# Editing a minibinder against a DinB family protein

The target was a DinB family protein from a Chloroflexia bacterium, possibly a single domain of it. Its site spanned helices and loops, mixing hydrophobic, polar and charged side chains.

Target sequence: MRADDLRLLFDYSYAATGRILDATLRLAPGEFTGPPPLRGAMSLRDLLVHTLDAERGWREFLRTGIEDEEAVLEPAAFPDIAALTRAWREDETRMREWQATLDDEAMDAPEAGRGRPLWVCLTHVVNHSTQHRSEAAMILSHLGQSPGDLDFTFYLRDWTDD

Starting minibinder, 77 residues: SRFFDDFFDDDDSSFWYFFPYMNYFANALQRAADRGDDELAEFLFNALSELSSASDEEEFSRLARRYFSDLDRFRRR

In silico complex, binder last:
Amino acid sequence: MRADDLRLLFDYSYAATGRILDATLRLAPGEFTGPPPLRGAMSLRDLLVHTLDAERGWREFLRTGIEDEEAVLEPAAFPDIAALTRAWREDETRMREWQATLDDEAMDAPEAGRGRPLWVCLTHVVNHSTQHRSEAAMILSHLGQSPGDLDFTFYLRDWTDD
Amino acid sequence: SRFFDDFFDDDDSSFWYFFPYMNYFANALQRAADRGDDELAEFLFNALSELSSASDEEEFSRLARRYFSDLDRFRRR
């Protein structure tokens, strides 16, 4: 995988997350923390914080080779949607800054834990976020606040069917 | 760590390039939820969880083919 292909996947991932966060901003506070519509699903806050924590945690481990067990993001640290949005924008900035330093050779570099190629690990981050965004979109649709179509092909056409 | 246990348990496969399949099922879930098709949405929610947890490329491909077939059944009901 080329470094520019990976950056495109993350551009998509952040754009789709932006639509989720914009829809979430329209919710009442109890809808953000309230019980999910499906058994076994997390609340919207828990789900989004888990997703952000995974994006941040993978980046820091892949960048430094060090896993900081004390740096886990807790849902209680995000009492409202605005706080979560600010934290996500800050995390996006750090991810983009780091990925801007990566070339095609770096894509095949082994990570410090199990020696997997960097591109494999970062693609997994996008897949993991894609799963959880779909779950968040389902919750939002149940609450009458659908984020609209999040298809990658819609993103490539500036979020249009045409 | 929790990151590695979910992703790297017993699996060295190249299924990470399966993003198009994850995108397809994720969108199917979103569209089902937007239409209020709760039965299909619940099916797709569980399917995505299973696909995301697949241990290798063979398991992922087998699950994906099964879920494509099952989707035809939902669309014809």

All structures came from modelling, and every effect on binding was predicted from those interfaces rather than measured. Each round edited the best binder so far, the incumbent, and was judged against it.

## Round 1

The edits were F to R at position 4 and R to I at position 31. In the binder's opening loop, F4 had rested on target W58 and F61, while R31 in helix 1 had formed salt bridges with target D149 and D151.

The variant was far less likely to bind, by the model, and could not be placed reliably. Losing either aromatic packing or charge pairing could have been responsible.

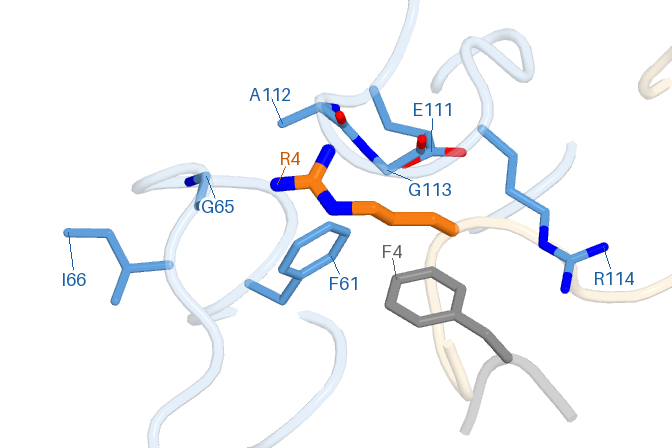
F to R at position 4, overlaid on the earlier pose near target F61 and R114, with the old side chain gray, the new one orange and target residues blue. Dashes in these pictures mark polar contacts in a single prediction; a bond that most other predictions lack is treated as absent in the text.

## Round 2

S to Q at position 49 lengthened a helix 2 residue that had grazed target Q131.

Computed binding hardly moved, and the incumbent stayed. The glutamine reached target Q131 and E135, but apparently too lightly to matter.

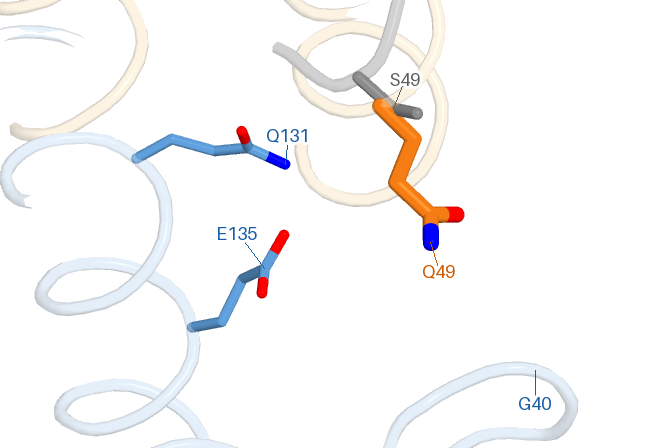
S to Q at position 49, with target G40, Q131 and E135.

## Round 3

This round combined W to L at position 16, A to V at position 41 and S to Q at position 49. In helix 1, W16 had covered target W119, V120, T123 and H124. In helix 2, A41 had lacked a lasting contact and S49 had grazed target Q131.

The variant was predicted to bind more tightly and became the incumbent. L16 kept only target W119, V41 met target M138, and Q49 hydrogen-bonded to target E135. The added hydrophobic and polar contacts may have helped, though no single edit could be credited.

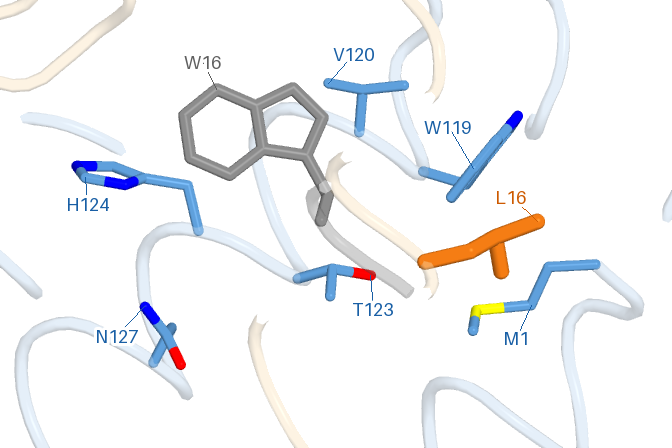
W to L at position 16, with target W119, V120, T123 and H124.

## Round 4

Next came F to L at position 3 and D to P at position 12. Loop residue F3 had lain against target G57, W58, F61 and E67. D12, early in helix 1, had no regular partner.

Computed binding went up, and both edits were carried forward. L3 kept the same neighbours, while P12 settled against target P117. Proline often suits a helix's first turn and may have steadied this one, but the edits were never separated.

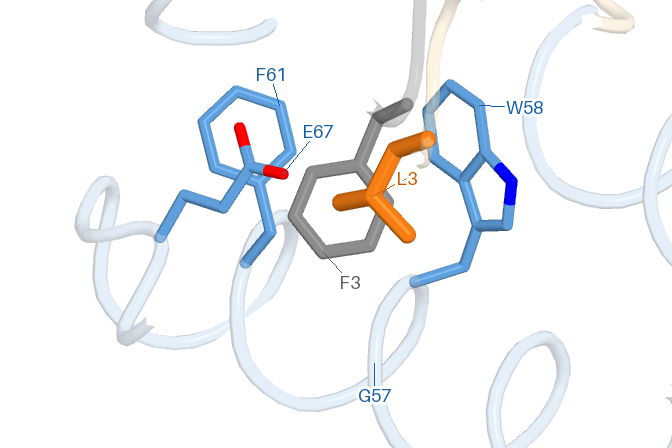
F to L at position 3, with target G57, W58, F61 and E67.

## Round 5

The edits were R to K at position 2 and L to Y at position 48. Loop residue R2 had paired with target D53 and E67 and touched V72. L48, in helix 2, had skimmed target Q131 and S134.

Together they were predicted to weaken binding sharply, and were dropped. No dependable pose emerged. Lysine preserved the charge but not arginine's hydrogen-bonding geometry, and tyrosine may have been too bulky.

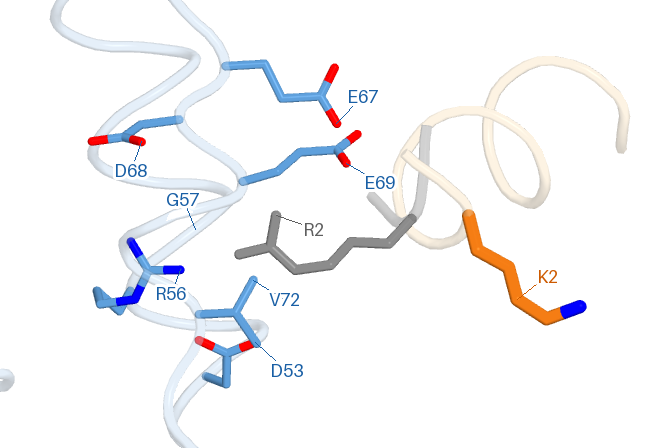
R to K at position 2, with target D53, E67 and V72.

## Round 6

S to E at position 52 put an acid in helix 2, where serine had just reached target Q131.

This variant was expected to be a weaker binder, so the incumbent remained. E52 packed against and hydrogen-bonded to target Q131, while binder D9 lost target R114. These contacts did not clearly explain the decline.

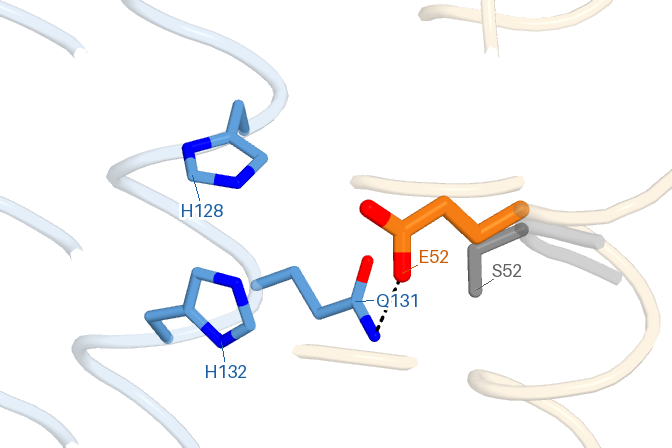
S to E at position 52, with target H128, Q131 and H132.

## Round 7

The binder received A to F at position 26, Q to R at position 30 and F to L at position 45. In helix 1, A26 had brushed target T130, Q131 and S134, and Q30 had hydrogen-bonded to the backbone of target G148 and L150. In helix 2, F45 had contacted target L38, G40, A41, E135 and M138.

Computed binding fell steeply, with no trustworthy pose, and the edits were discarded. Crowding at 26 or 30, or reduced packing at 45, were all plausible causes.

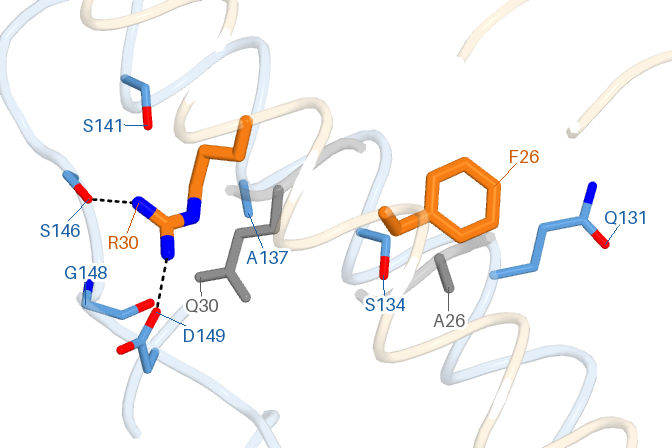
Q to R at position 30 and A to F at position 26, with target Q131, S134, A137 and G148.

## Round 8

R to G at position 2 accompanied S to E at position 52. R2 had formed salt bridges with target D53 and E67, and S52 had grazed target Q131.

The variant was predicted to bind more weakly and was set aside. G2 held no partner, binder L3 lost target F61 and E67, and E52 leaned on target Q131. The loop may have loosened, but E52 alone had already lowered computed binding.

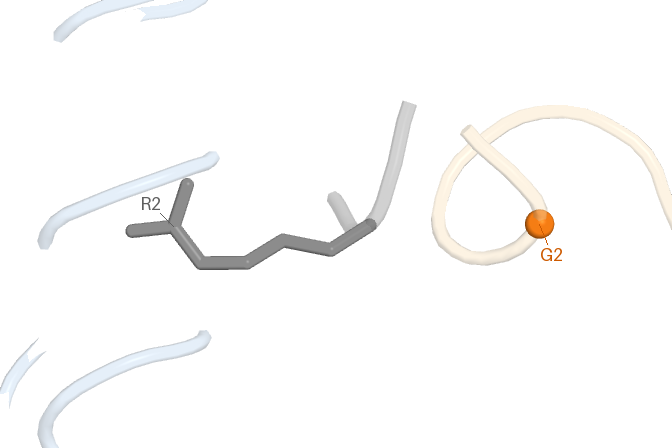
R to G at position 2, with the old binder overlaid on the new pose and no target residue near enough to draw.

## Round 9

The edits were D to N at position 6 and L to A at position 48. Loop residue D6 had hydrogen-bonded to target H128, and L48 had skimmed target Q131 and S134.

By the model, this variant was much less likely to bind, and the incumbent held. N6 lost the hydrogen bond, and A48 only brushed target Q131. Such modest changes hardly explained the drop, although L48 may have supported the binder's own fold.

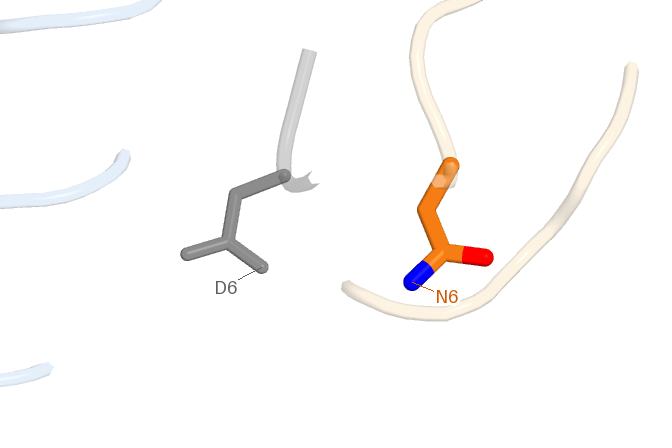
D to N at position 6, with the old binder overlaid on the new pose and no target residue within drawing range.

## Round 10

This round tried D to K at position 6, L to I at position 29 and R to N at position 31. D6 had bonded to target H128, L29 in helix 1 had rested on target S134, E135 and M138, and R31 had paired with target D149 and D151.

A far weaker binder was expected, and none was kept. Without a credible pose, charge reversal, altered branching and lost salt bridges all remained suspects.

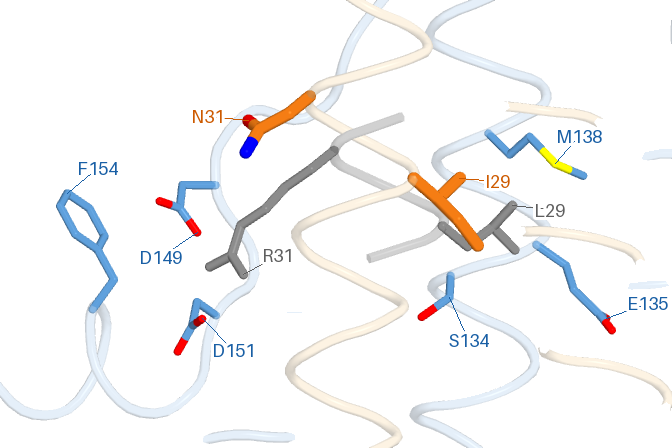
L to I at position 29 and R to N at position 31, with target M138, D149 and D151.

## Round 11

R to Y at position 31 was the only edit, replacing the arginine that bridged target D149 and D151.

It was predicted to weaken binding greatly and was rejected. Y31 found no stable partner, and binder Q30 lost its packing against target D149. This acidic loop probably needed a positive charge opposite it, consistent with the variants carrying isoleucine or asparagine here.

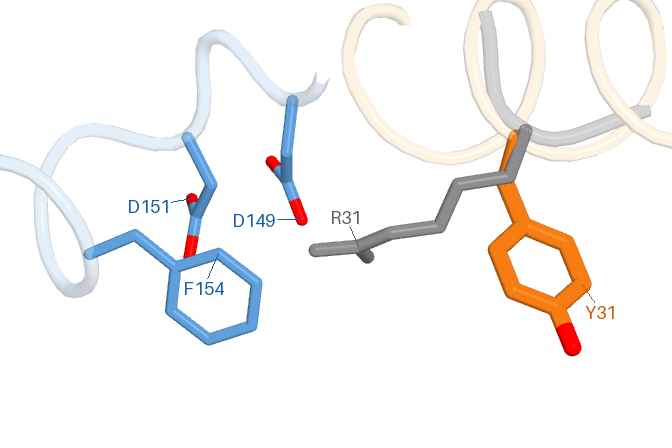
R to Y at position 31, with target D149, D151 and F154.

## Round 12

N to T at position 23 changed a helix 1 residue that had lightly touched target T130.

Computed binding rose, making this the incumbent. T23 only grazed target N127, but binder A26 now packed against target T130, and the loop's phenylalanines shifted partners. The shorter, branched side chain may have let the helix seat better.

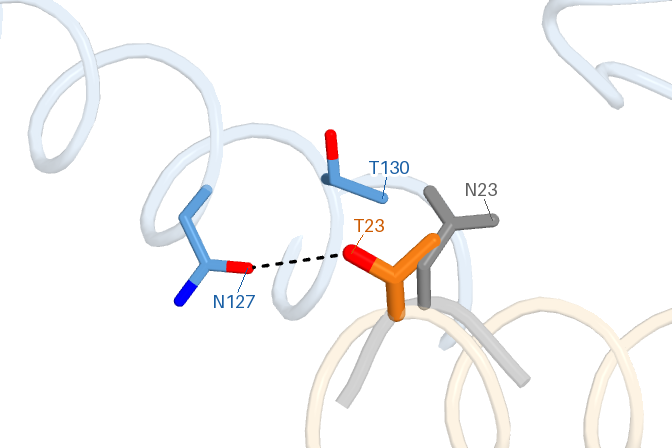
N to T at position 23, with target N127 and T130.

## Round 13

The edits were D to S at position 6, Q to I at position 30 and R to D at position 65. D6 had by then hydrogen-bonded to target H124, and Q30 to the backbone of target G148 and L150. R65, in helix 3, had no steady contact.

Predicted binding was about level, so the incumbent stayed. Neither S6 nor D65 engaged the target, while I30 packed against target S134, A137 and L150. Hydrophobic contact may have offset the lost hydrogen bonds.

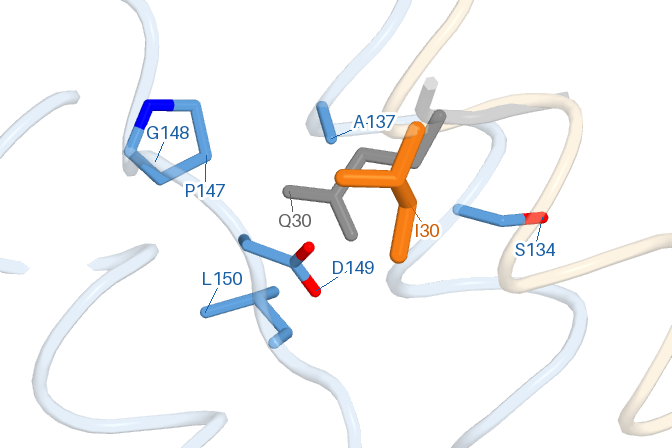
Q to I at position 30, with target S134, A137 and L150.

## Round 14

F to L at position 7, in the loop, came with D to E at position 72, in helix 3. Neither old residue had consistently touched the target.

The variant was about as likely to bind, by the model, and was not adopted. E72 remained unengaged. L7 reached target W58, R116 and H124, but binder F4 lost R116 and binder F8 lost H124, suggesting an even trade.

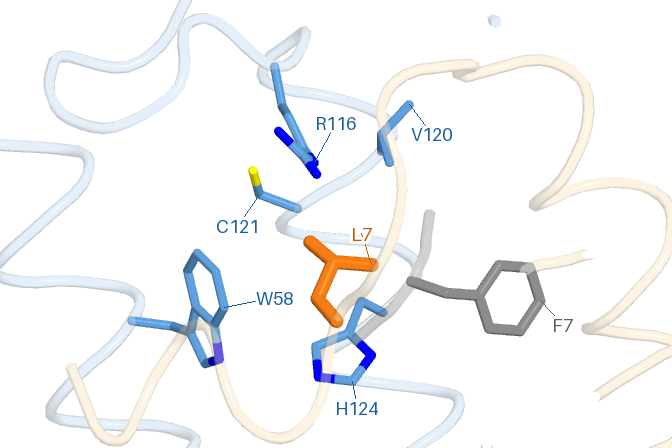
F to L at position 7, with the old binder overlaid on the new pose beside target W58, R116 and H124.

## Round 15

Helix 1 received F to N at position 18, L to E at position 29 and D to H at position 34. F18 had brushed target H124 and N127, L29 had rested on target S134, E135 and M138, and D34 had hydrogen-bonded to target S141 and S146.

The variant was predicted to bind far more weakly and was discarded. Its placement was uncertain. An acid beside target E135 and M138 could have been costly, as could either other edit.

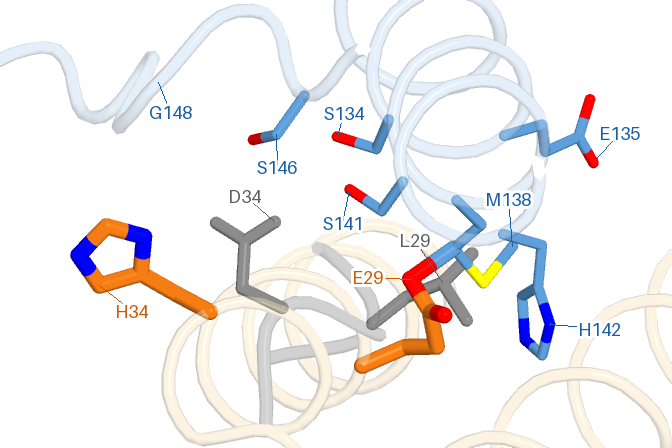
L to E at position 29 and D to H at position 34, with target E135, M138, S141 and S146.

## Round 16

The edits were L to Y at position 3, F to L at position 8 and L to E at position 29. L3 had lain against target G57, W58, F61 and E67, loop residue F8 against target V120 and H124, and L29 against target S134, E135 and M138.

Computed binding went down heavily, leaving the incumbent in place. No reliable pose formed. The recurrence of E29 cast suspicion on it without isolating it.

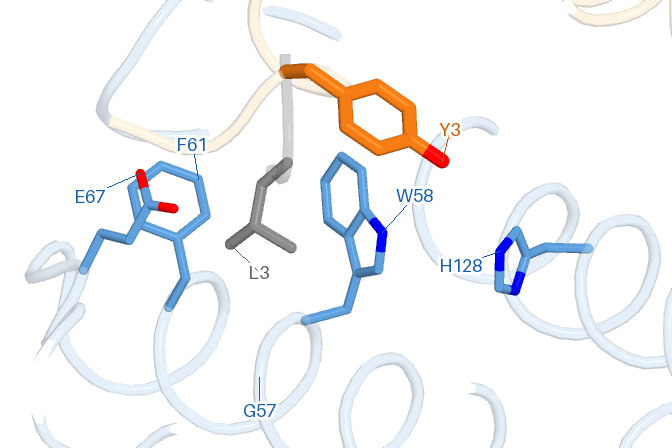
L to Y at position 3, overlaid on the earlier pose near target W58, F61 and E67.

## Round 17

F to V at position 15 shrank a helix 1 residue that had covered target V120, T123 and H124.

Little change in binding was predicted, and the incumbent remained. V15 touched target W119, V120 and T123, while binder F7 took up target H124. Neighbours apparently could compensate for the missing ring.

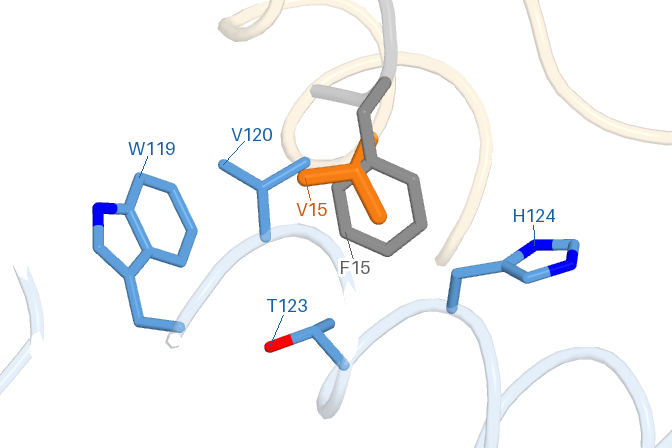
F to V at position 15, with target W119, V120, T123 and H124.

## Round 18

F to A at position 15 was paired with R to D at position 65. F15 had covered target V120, T123 and H124, whereas R65 had no lasting partner.

The variant was expected to be a comparable binder and was not retained. A15 merely grazed target V120, D65 stayed unengaged, and binder F19 picked up target H124. Bulk at 15 again seemed dispensable.

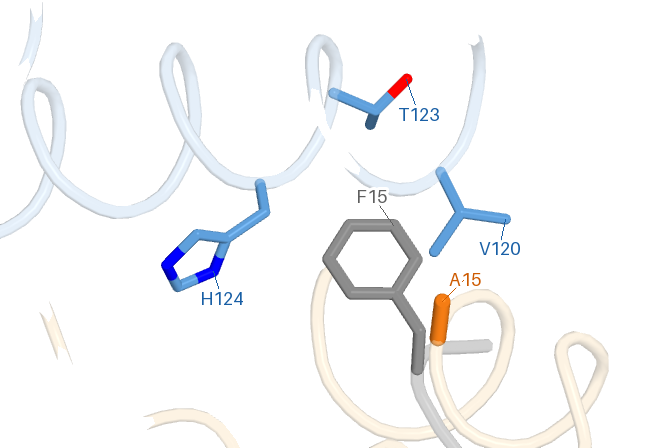
F to A at position 15, with target V120, T123 and H124.

## Round 19

The edits were P to Y at position 20 and S to E at position 52. P20, in helix 1, had no regular target contact, and S52 had grazed target Q131.

Computed binding was essentially unchanged, so the incumbent stood. Y20 gained no partner, and E52 hydrogen-bonded to target Q131 but approached the like-charged target E135. Either Y20 or the threonine now at 23 may have offset the earlier predicted cost of E52.

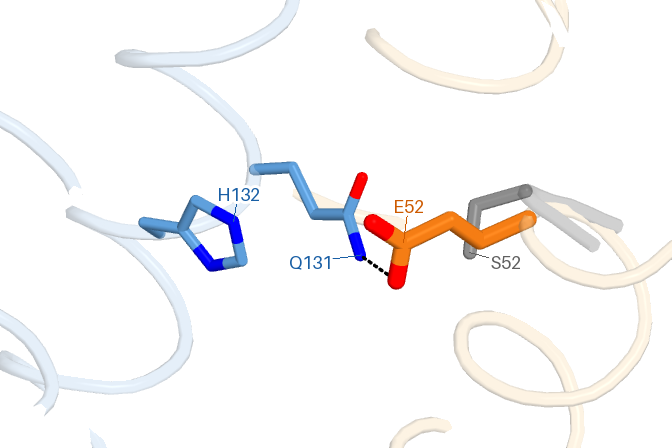
S to E at position 52, with target Q131 and H132.

## The best design and its lessons

The best design came from round 12: SRLFDDFFDDDPSSFLYFFPYMTYFANALQRAADRGDDELVEFLFNALQELSSASDEEEFSRLARRYFSDLDRFRRR

It carried L3, P12, L16, T23, V41 and Q49. It was predicted to bind far more tightly than the start, with a confidently modelled interface.

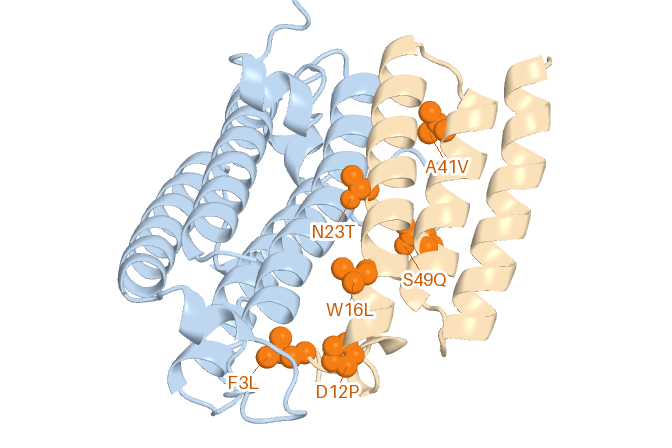
The final complex, with the target pale blue, the binder pale orange and side chains differing from the start as orange spheres.

The predictions most clearly favored arginine at binder position 31, facing target D149 and D151, and threonine over asparagine at 23. Both were tested by single edits.

On combined edits and contacts, they also favored hydrophobic binder residues at 29, 41 and 45 around target M138, at 3 and 4 beside target F61, and at 12 and 16 against target P117 and W119. The preferred design's polar contacts included binder R2 with target D53, binder D34 with target S141 and S146, and binder Q49 with target E135. Position 15 tolerated smaller side chains, and 30 accepted isoleucine alongside other edits.

The predictions argued against removing the positive charge at 31. Less conclusively, they disfavored glutamate at 29 or 52 and replacing leucine at 48.